# Side-chain substitutions in a minibinder against YukD

The target was the Type VII secretion system (Wss) protein YukD from Lewinellaceae.

Target sequence: MSDFLNIVVRVMPGGEQLDVELPRFSTGQEILEGLLSENVAPRQTQQGEPLFYELISKTGNVRIEDHKTLHDLGIHDGETILLVPDLVAGSRIDR

Starting minibinder: SEERRRKIHMAAKLAVRLIRRAKRERDPRSREEVRIALEYFERSVDLSPEDRRRFEEEAREIERRGFDPEEAERLFERVLRRAEQ

Modelled complex:
């Protein structure tokens, strides 16, 4: 099994794709922070409201949790991972 | 190009994050994590032939001394500082 995976990151909802090589043992938190630090997606709405994101394995339809590695989740070389606005922020909307 | 530069910056930052995690955790796999981070950095950062040769020489010394994550972190930071100028 290779130490590195070629991953397609799809930025939702617009669908822009980024081809990235990621270490198999990178965690969801590390990957998410890496993507957002490079401004691949807006961090605020047009109205200035904060946007939060999560990573979702397209093939497995499973959230890539902050402390799990791509290896832990069985993510395959060439897989697409979605960078999705946290629509379930509805659990935080009542805040 | 801008897209390529973004990918390089992301990869470099991720390599640094891996090294910093290896420093914090000091678990049995820390040496392997440093080795992987060094390889990832070398594969992902677009170094000139001379800078690549120097990086490989320094990485070999880090390997010889036991994959000290502090040494790897300093190597990454020096290279990144130069590349951003």
């Amino acid at each position: 099994m290779s130490d590195f995976l070629n991953i397609v990151v799809r930025v939702m909802p617009g669908g822009e794709q980024l081809d990235v090589e990621l270490p198999r043992f990178s965690t969801g938190q590390e990957i998410l922070e890496g993507l957002l630090s490079e401004n691949v997606a807006p961090r605020q709405t047009q109205q200035g409201e904060p946007l939060f994101y999560e990573l979702i394995s397209k093939t497995g339809n499973v959230r890539i949790e902050d402390h799990k590695t791509l290896h832990d989740l069985g993510i395959h070389d060439g897989e697409t991972i979605l960078l999705v606005p946290d629509l379930v922020a509805g659990s935080r909307i009542d805040r | 190009s801008e897209e390529r530069r973004r990918k390089i910056h992301m990869a470099a930052k991720l390599a640094v994050r891996l090294i910093r995690r290896a420093k914090r955790e000091r678990d049995p796999r820390s040496r392997e994590e440093v080795r992987i981070a060094l390889e990832y950095f070398e594969r992902s950062v677009d170094l000139s032939p001379e800078d690549r040769r120097r990086f490989e020489e320094e990485a070999r010394e880090i390997e010889r001394r036991g994959f000290d994550p502090e040494e790897a972190e300093r190597l990454f930071e020096r290279v990144l500082r130069r590349a951003e100028q």

All structures and binding effects described here, however plausible, were computed rather than measured.

## 1. Arg35Glu

Arg35, in the binder's second helix, formed a salt bridge with target Asp3. With Arg35Glu, predicted binding weakened sharply, so the starting design remained the parent, the best design so far. Glu35 made no steady contact, and target Val40 lost its contact with binder Arg6, although binder Arg21 gained packing against target Glu30. The charge reversal probably turned attraction to Asp3 into repulsion.

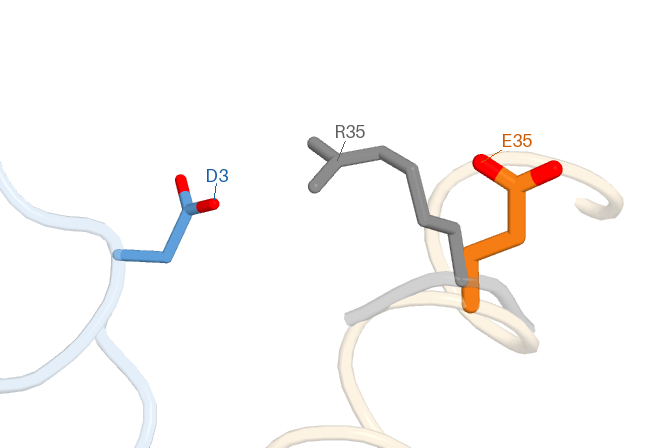
Arg35Glu near target Asp3, with the old side chain gray, the new one orange and target residues blue. Here and below, any dashes link polar atoms that lie close in one sampled model; the text goes by what most predictions agree on, which may be fewer bonds.

## 2. Leu14Asn

Leu14, in the binder's first helix, rested against target Pro23, Ser26 and Glu30. For the Leu14Asn variant, predicted affinity fell far below the parent's. No reliable binding arrangement emerged. Asparagine is polar and a poor helix former, so it probably could not replace leucine's nonpolar packing.

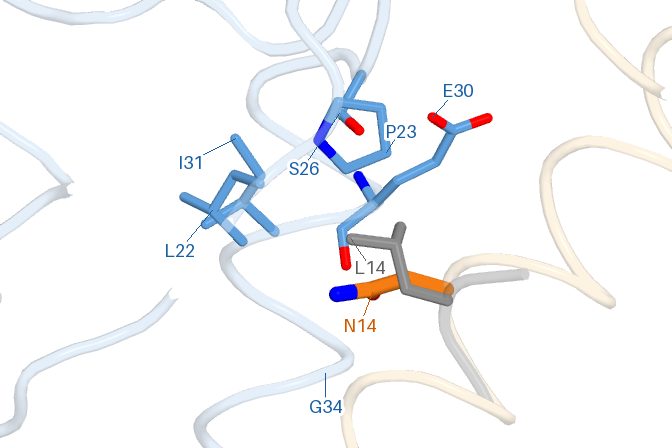
Leu14Asn overlaid on the parent's pose, near target Pro23, Ser26 and Glu30.

## 3. Leu14Phe

This step put an aromatic ring in place of the same leucine beside target Pro23, Ser26 and Glu30. The parent was predicted to be much the better binder, and the variant could not be placed with confidence. Since phenylalanine is also hydrophobic, the site seemed to select for size and shape too.

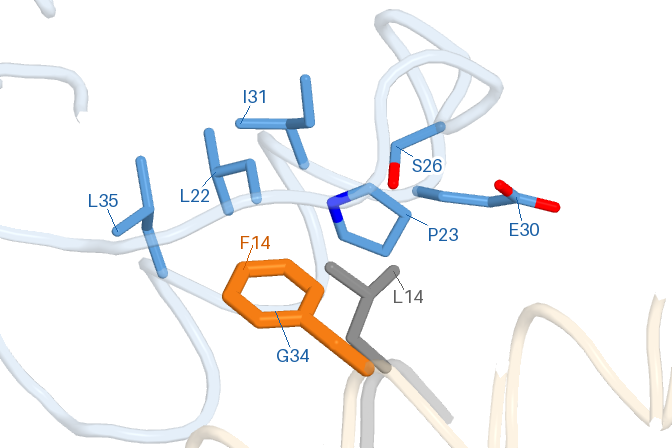
Leu14Phe among target Pro23, Ser26, Glu30, Ile31 and Leu35.

## 4. Ile36Arg

Ile36, in the binder's second helix, lay against target Asp3, Phe4 and Phe25. According to the prediction, Ile36Arg bound far worse than the parent. Its position on the target was uncertain. Despite the nearby aspartate, a long, charged side chain probably suited the two aromatic rings less well than compact isoleucine did.

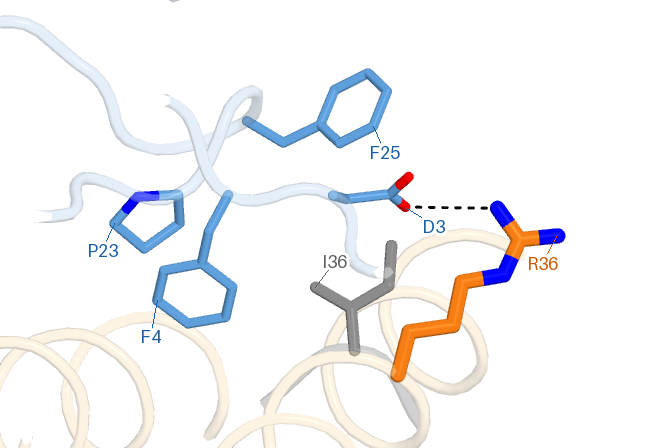
Ile36Arg beside target Asp3, Phe4, Pro23 and Phe25.

## 5. Ile36Lys/Tyr40Met

Binder Ile36 touched target Asp3, Phe4 and Phe25. One turn along, Tyr40 covered target Phe4, Glu21, Leu22 and Pro23 and hydrogen-bonded to the Glu21 backbone. With Ile36Lys/Tyr40Met, modelled binding weakened greatly, and no dependable complex was found. Lysine brought charge to a largely nonpolar patch, while methionine lacked tyrosine's ring and hydroxyl. Either could have been responsible.

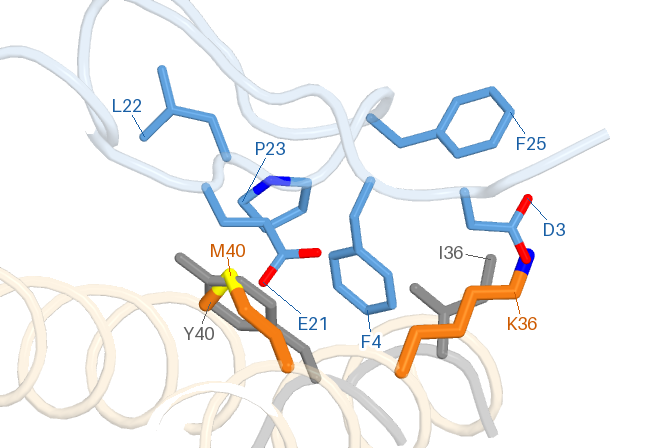
Ile36Lys/Tyr40Met near target Phe4, Glu21, Pro23 and Phe25.

## 6. Lys7Pro/Glu39Leu

Lys7, in the binder's first helix, touched target Asp19 and hydrogen-bonded to its backbone. Glu39, in the second, lay against target Phe4, close to the like charge of Asp3. For Lys7Pro/Glu39Leu, computed affinity dropped steeply relative to the parent, leaving the binding geometry unresolved. Proline may have disrupted the helix as well as removing the hydrogen bond, but its effect could not be separated from leucine's.

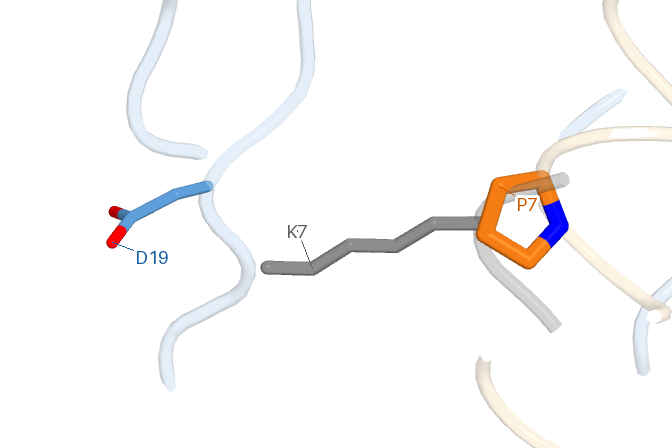
Lys7Pro overlaid on the parent's pose, beside target Asp19.

## 7. Leu14Tyr

Tyrosine replaced the binder leucine that contacted target Pro23, Ser26 and Glu30. The parent was expected to outperform this variant by a wide margin. As with phenylalanine, there was no trustworthy placement, again suggesting that a rigid ring fitted this space poorly.

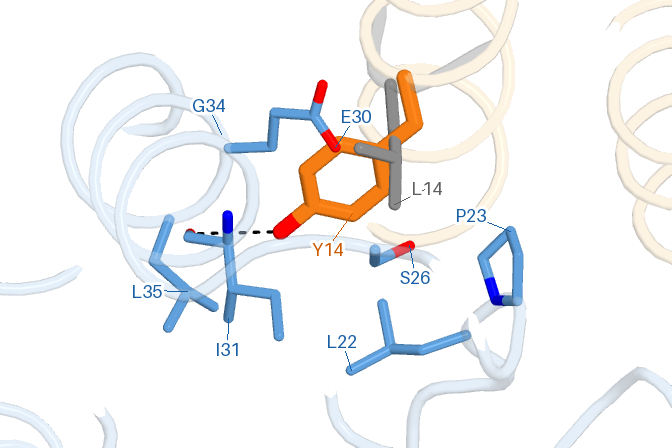
Leu14Tyr among target Pro23, Ser26, Glu30, Ile31 and Leu35.

## 8. Glu39Pro

Binder Glu39 leaned on target Phe4 while sitting near the negative Asp3. The prediction had Glu39Pro binding much worse than the parent, with no clear docking position. Proline removed the like charge, but it lacks a backbone amide hydrogen and probably distorted the helix carrying Ile36 and Tyr40.

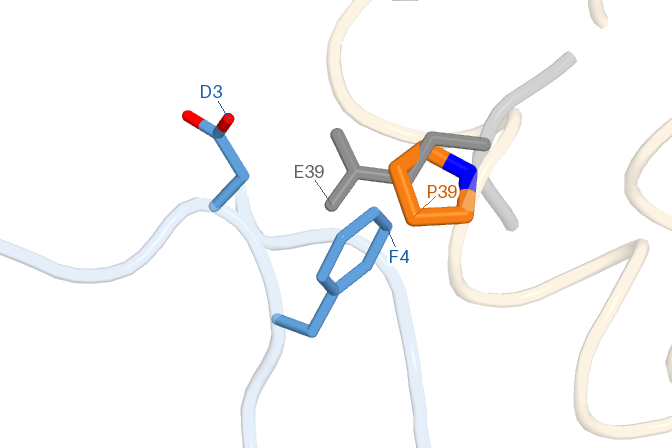
Glu39Pro overlaid on the parent's pose, near target Asp3 and Phe4.

## 9. Leu14Gln/Glu39Arg

Binder Leu14 met target Pro23, Ser26 and Glu30, and binder Glu39 met Phe4 near Asp3. With Leu14Gln/Glu39Arg, predicted binding weakened severely, and the complex was poorly defined. Arginine might have complemented Asp3, but it was never tested alone. Given the other substitutions at position 14, losing leucine was a plausible cause.

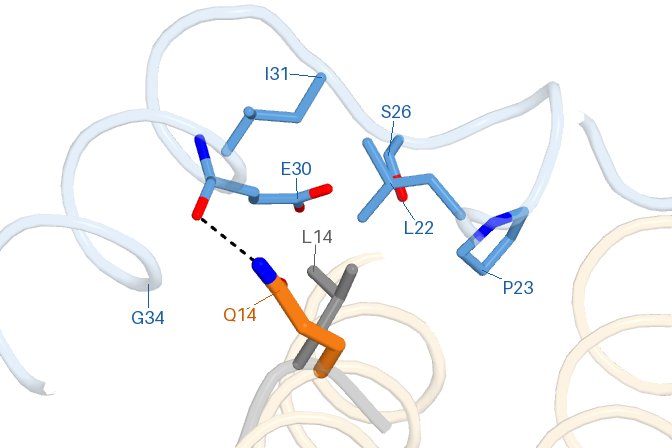
Leu14Gln near target Pro23, Ser26, Glu30 and Ile31.

## 10. Glu33Ile

Glu33, in the binder's second helix, had no steady contact with the target. For Glu33Ile, predicted affinity rose, and this variant became the parent. Ile33 packed against target Phe25, as did binder Arg29 and Glu32, and Glu32 also formed a salt bridge with target Arg24. A nonpolar side chain probably helped bury the ring of this loop residue, extending the interface.

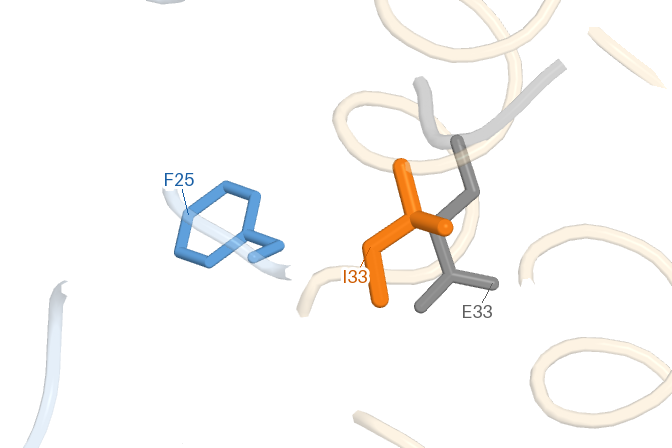
Glu33Ile beside target Phe25.

## 11. Asp46Gly

Asp46 sat in a binder loop and made no lasting target contact. The Asp46Gly variant was predicted to outperform the parent, and it was carried forward with Ile33. Gly46 made no steady contact either, so the contacts did not explain the gain. Glycine may have eased the loop's geometry, or removing a negative charge may have helped against this acidic target.

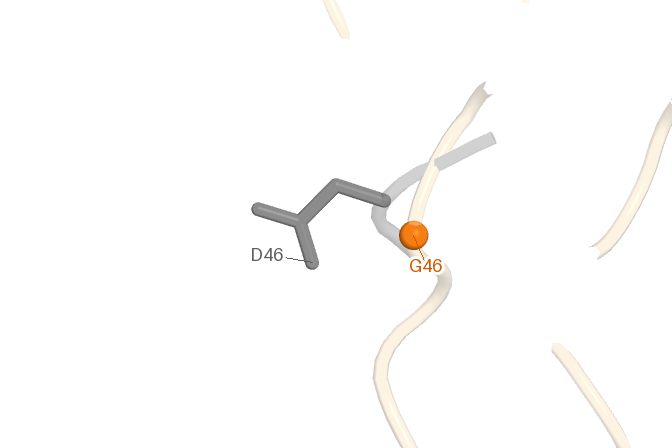
Asp46Gly with the old binder overlaid on the new pose, and no target residue close enough to draw.

## 12. Tyr40Lys

Binder Tyr40 spanned target Phe4 and the strand from Glu21 to Pro23, hydrogen-bonding to the Glu21 backbone. According to the prediction, Tyr40Lys bound far worse than the parent. No convincing bound arrangement appeared. Any attraction between lysine and Glu21 apparently could not compensate for tyrosine's broad packing and hydrogen bond.

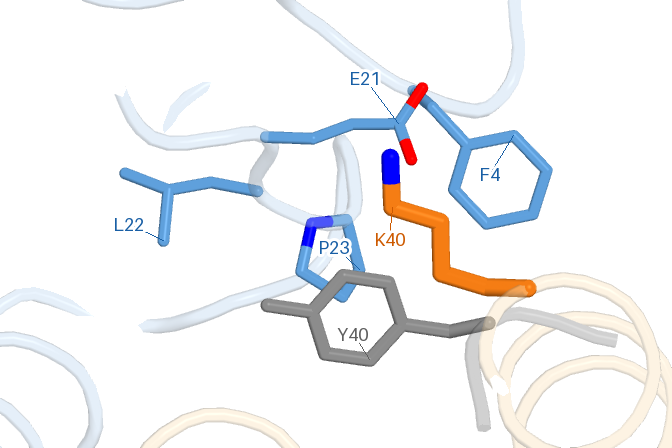
Tyr40Lys overlaid on the parent's pose, near target Phe4, Glu21, Leu22 and Pro23.

## 13. Leu18Met/Arg29Glu

In the parent, Leu18 in the first helix touched target Pro23 and Ser26, while Arg29 in the second touched target Phe25. With Leu18Met/Arg29Glu, predicted binding improved, and both substitutions joined the parent.

Met18 kept leucine's contacts and also reached target Glu30, while binder Leu14 gained contact with target Ile31. Glu29 had no steady partner. Binder Glu32 lost its contacts with target Arg24 and Phe25, and binder Lys13 lost its salt bridge to target Glu38. Flexible methionine may have improved packing enough to outweigh these losses, but neither substitution was tested alone.

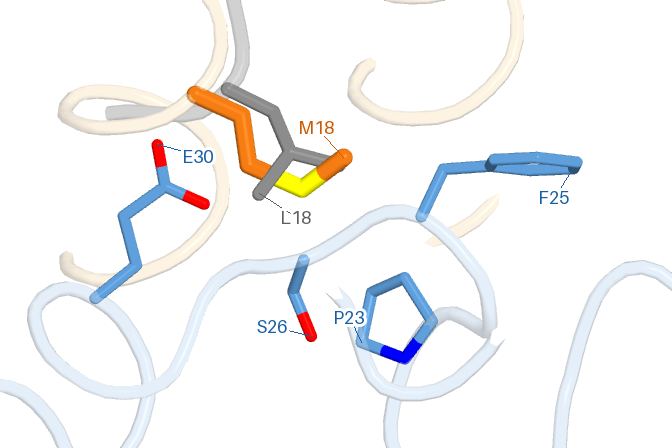
Leu18Met near target Pro23, Phe25, Ser26 and Glu30.

## 14. Tyr40Trp

Tryptophan replaced the binder tyrosine that contacted target Phe4, Glu21, Leu22 and Pro23. For this variant, modelled affinity fell far below the parent's. Trp40 still touched Phe4, Glu21 and Pro23 but lost Leu22 and the hydrogen bond to the Glu21 backbone. Binder Ile33 also lost contact with target Phe25. An aromatic ring alone seemed insufficient: tyrosine's size and hydroxyl probably both mattered.

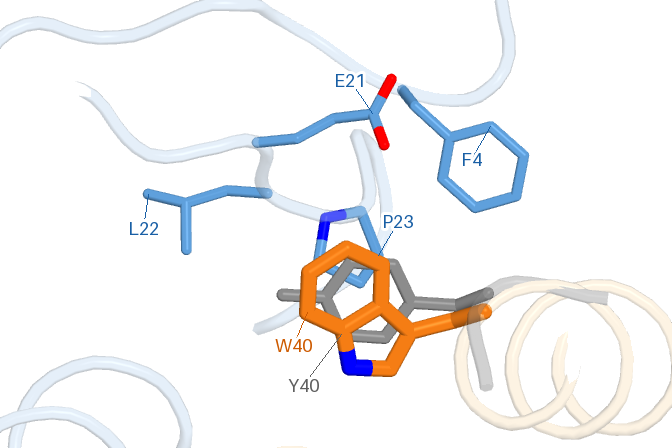
Tyr40Trp against target Phe4, Glu21, Leu22 and Pro23.

## 15. Arg43Leu

Arg43, in the binder's second helix, lay against target Phe4 and formed a salt bridge with target Glu21. The parent was predicted to bind much better than Arg43Leu, whose placement was unreliable. Leucine offered nonpolar surface but no partner for Glu21, whereas arginine had probably served both roles.

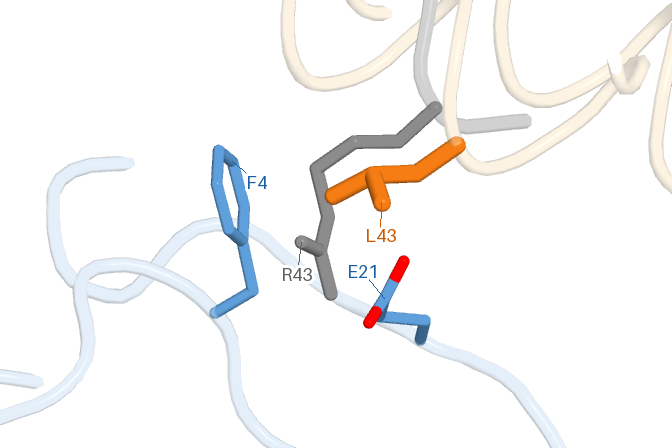
Arg43Leu overlaid on the parent's pose, near target Phe4 and Glu21.

## 16. Arg21Phe

Arg21, in the binder's first helix, hydrogen-bonded to the backbone of target Phe25, packed against Thr27 and Glu30, and formed a salt bridge with Glu30. In the prediction, Arg21Phe bound far worse than the parent and had no well-defined position. Phenylalanine could supply neither polar interaction, which likely explained the loss.

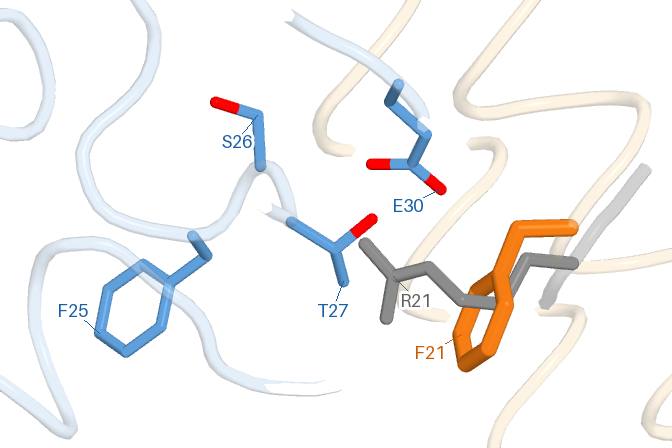
Arg21Phe overlaid on the parent's pose, near target Phe25, Ser26, Thr27 and Glu30.

## What the predictions favored

The best design came from step 13 and carried Leu18Met/Arg29Glu/Glu33Ile/Asp46Gly. It had a confidently modelled interface and was predicted to bind far better than the starting design.

Final sequence: SEERRRKIHMAAKLAVRMIRRAKRERDPESREIVRIALEYFERSVGLSPEDRRRFEEEAREIERRGFDPEEAERLFERVLRRAEQ

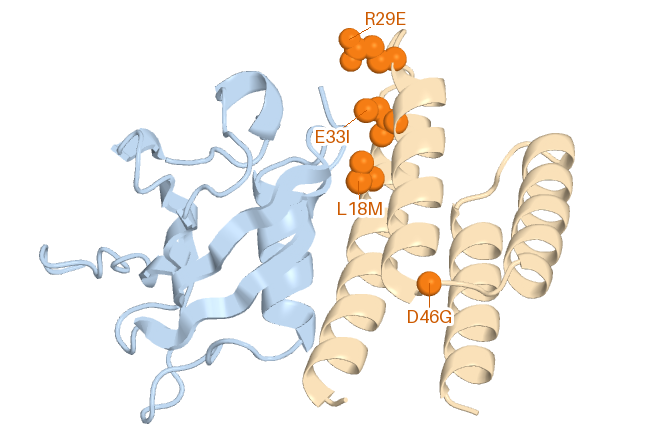
The final complex, with the target pale blue, the binder pale orange and side chains that differ from the start as orange spheres.

The predictions favored closely fitted nonpolar side chains around target Phe4, Pro23 and Phe25. On the binder's first helix, this meant leucine at 14, with methionine at 18 supported only alongside Glu29. On the second, it meant isoleucines at 33 and 36 against Phe25, and tyrosine at 40 for packing and a backbone hydrogen bond. Glycine was preferred to aspartate at loop position 46, for uncertain reasons.

Around this core, the predictions favored arginines at binder positions 21, 35 and 43, paired with target Glu30, Asp3 and Glu21, respectively. They argued against removing those charges, putting polar or aromatic residues at 14, introducing positive charge at 36, replacing Tyr40, or placing proline in the contacting helices.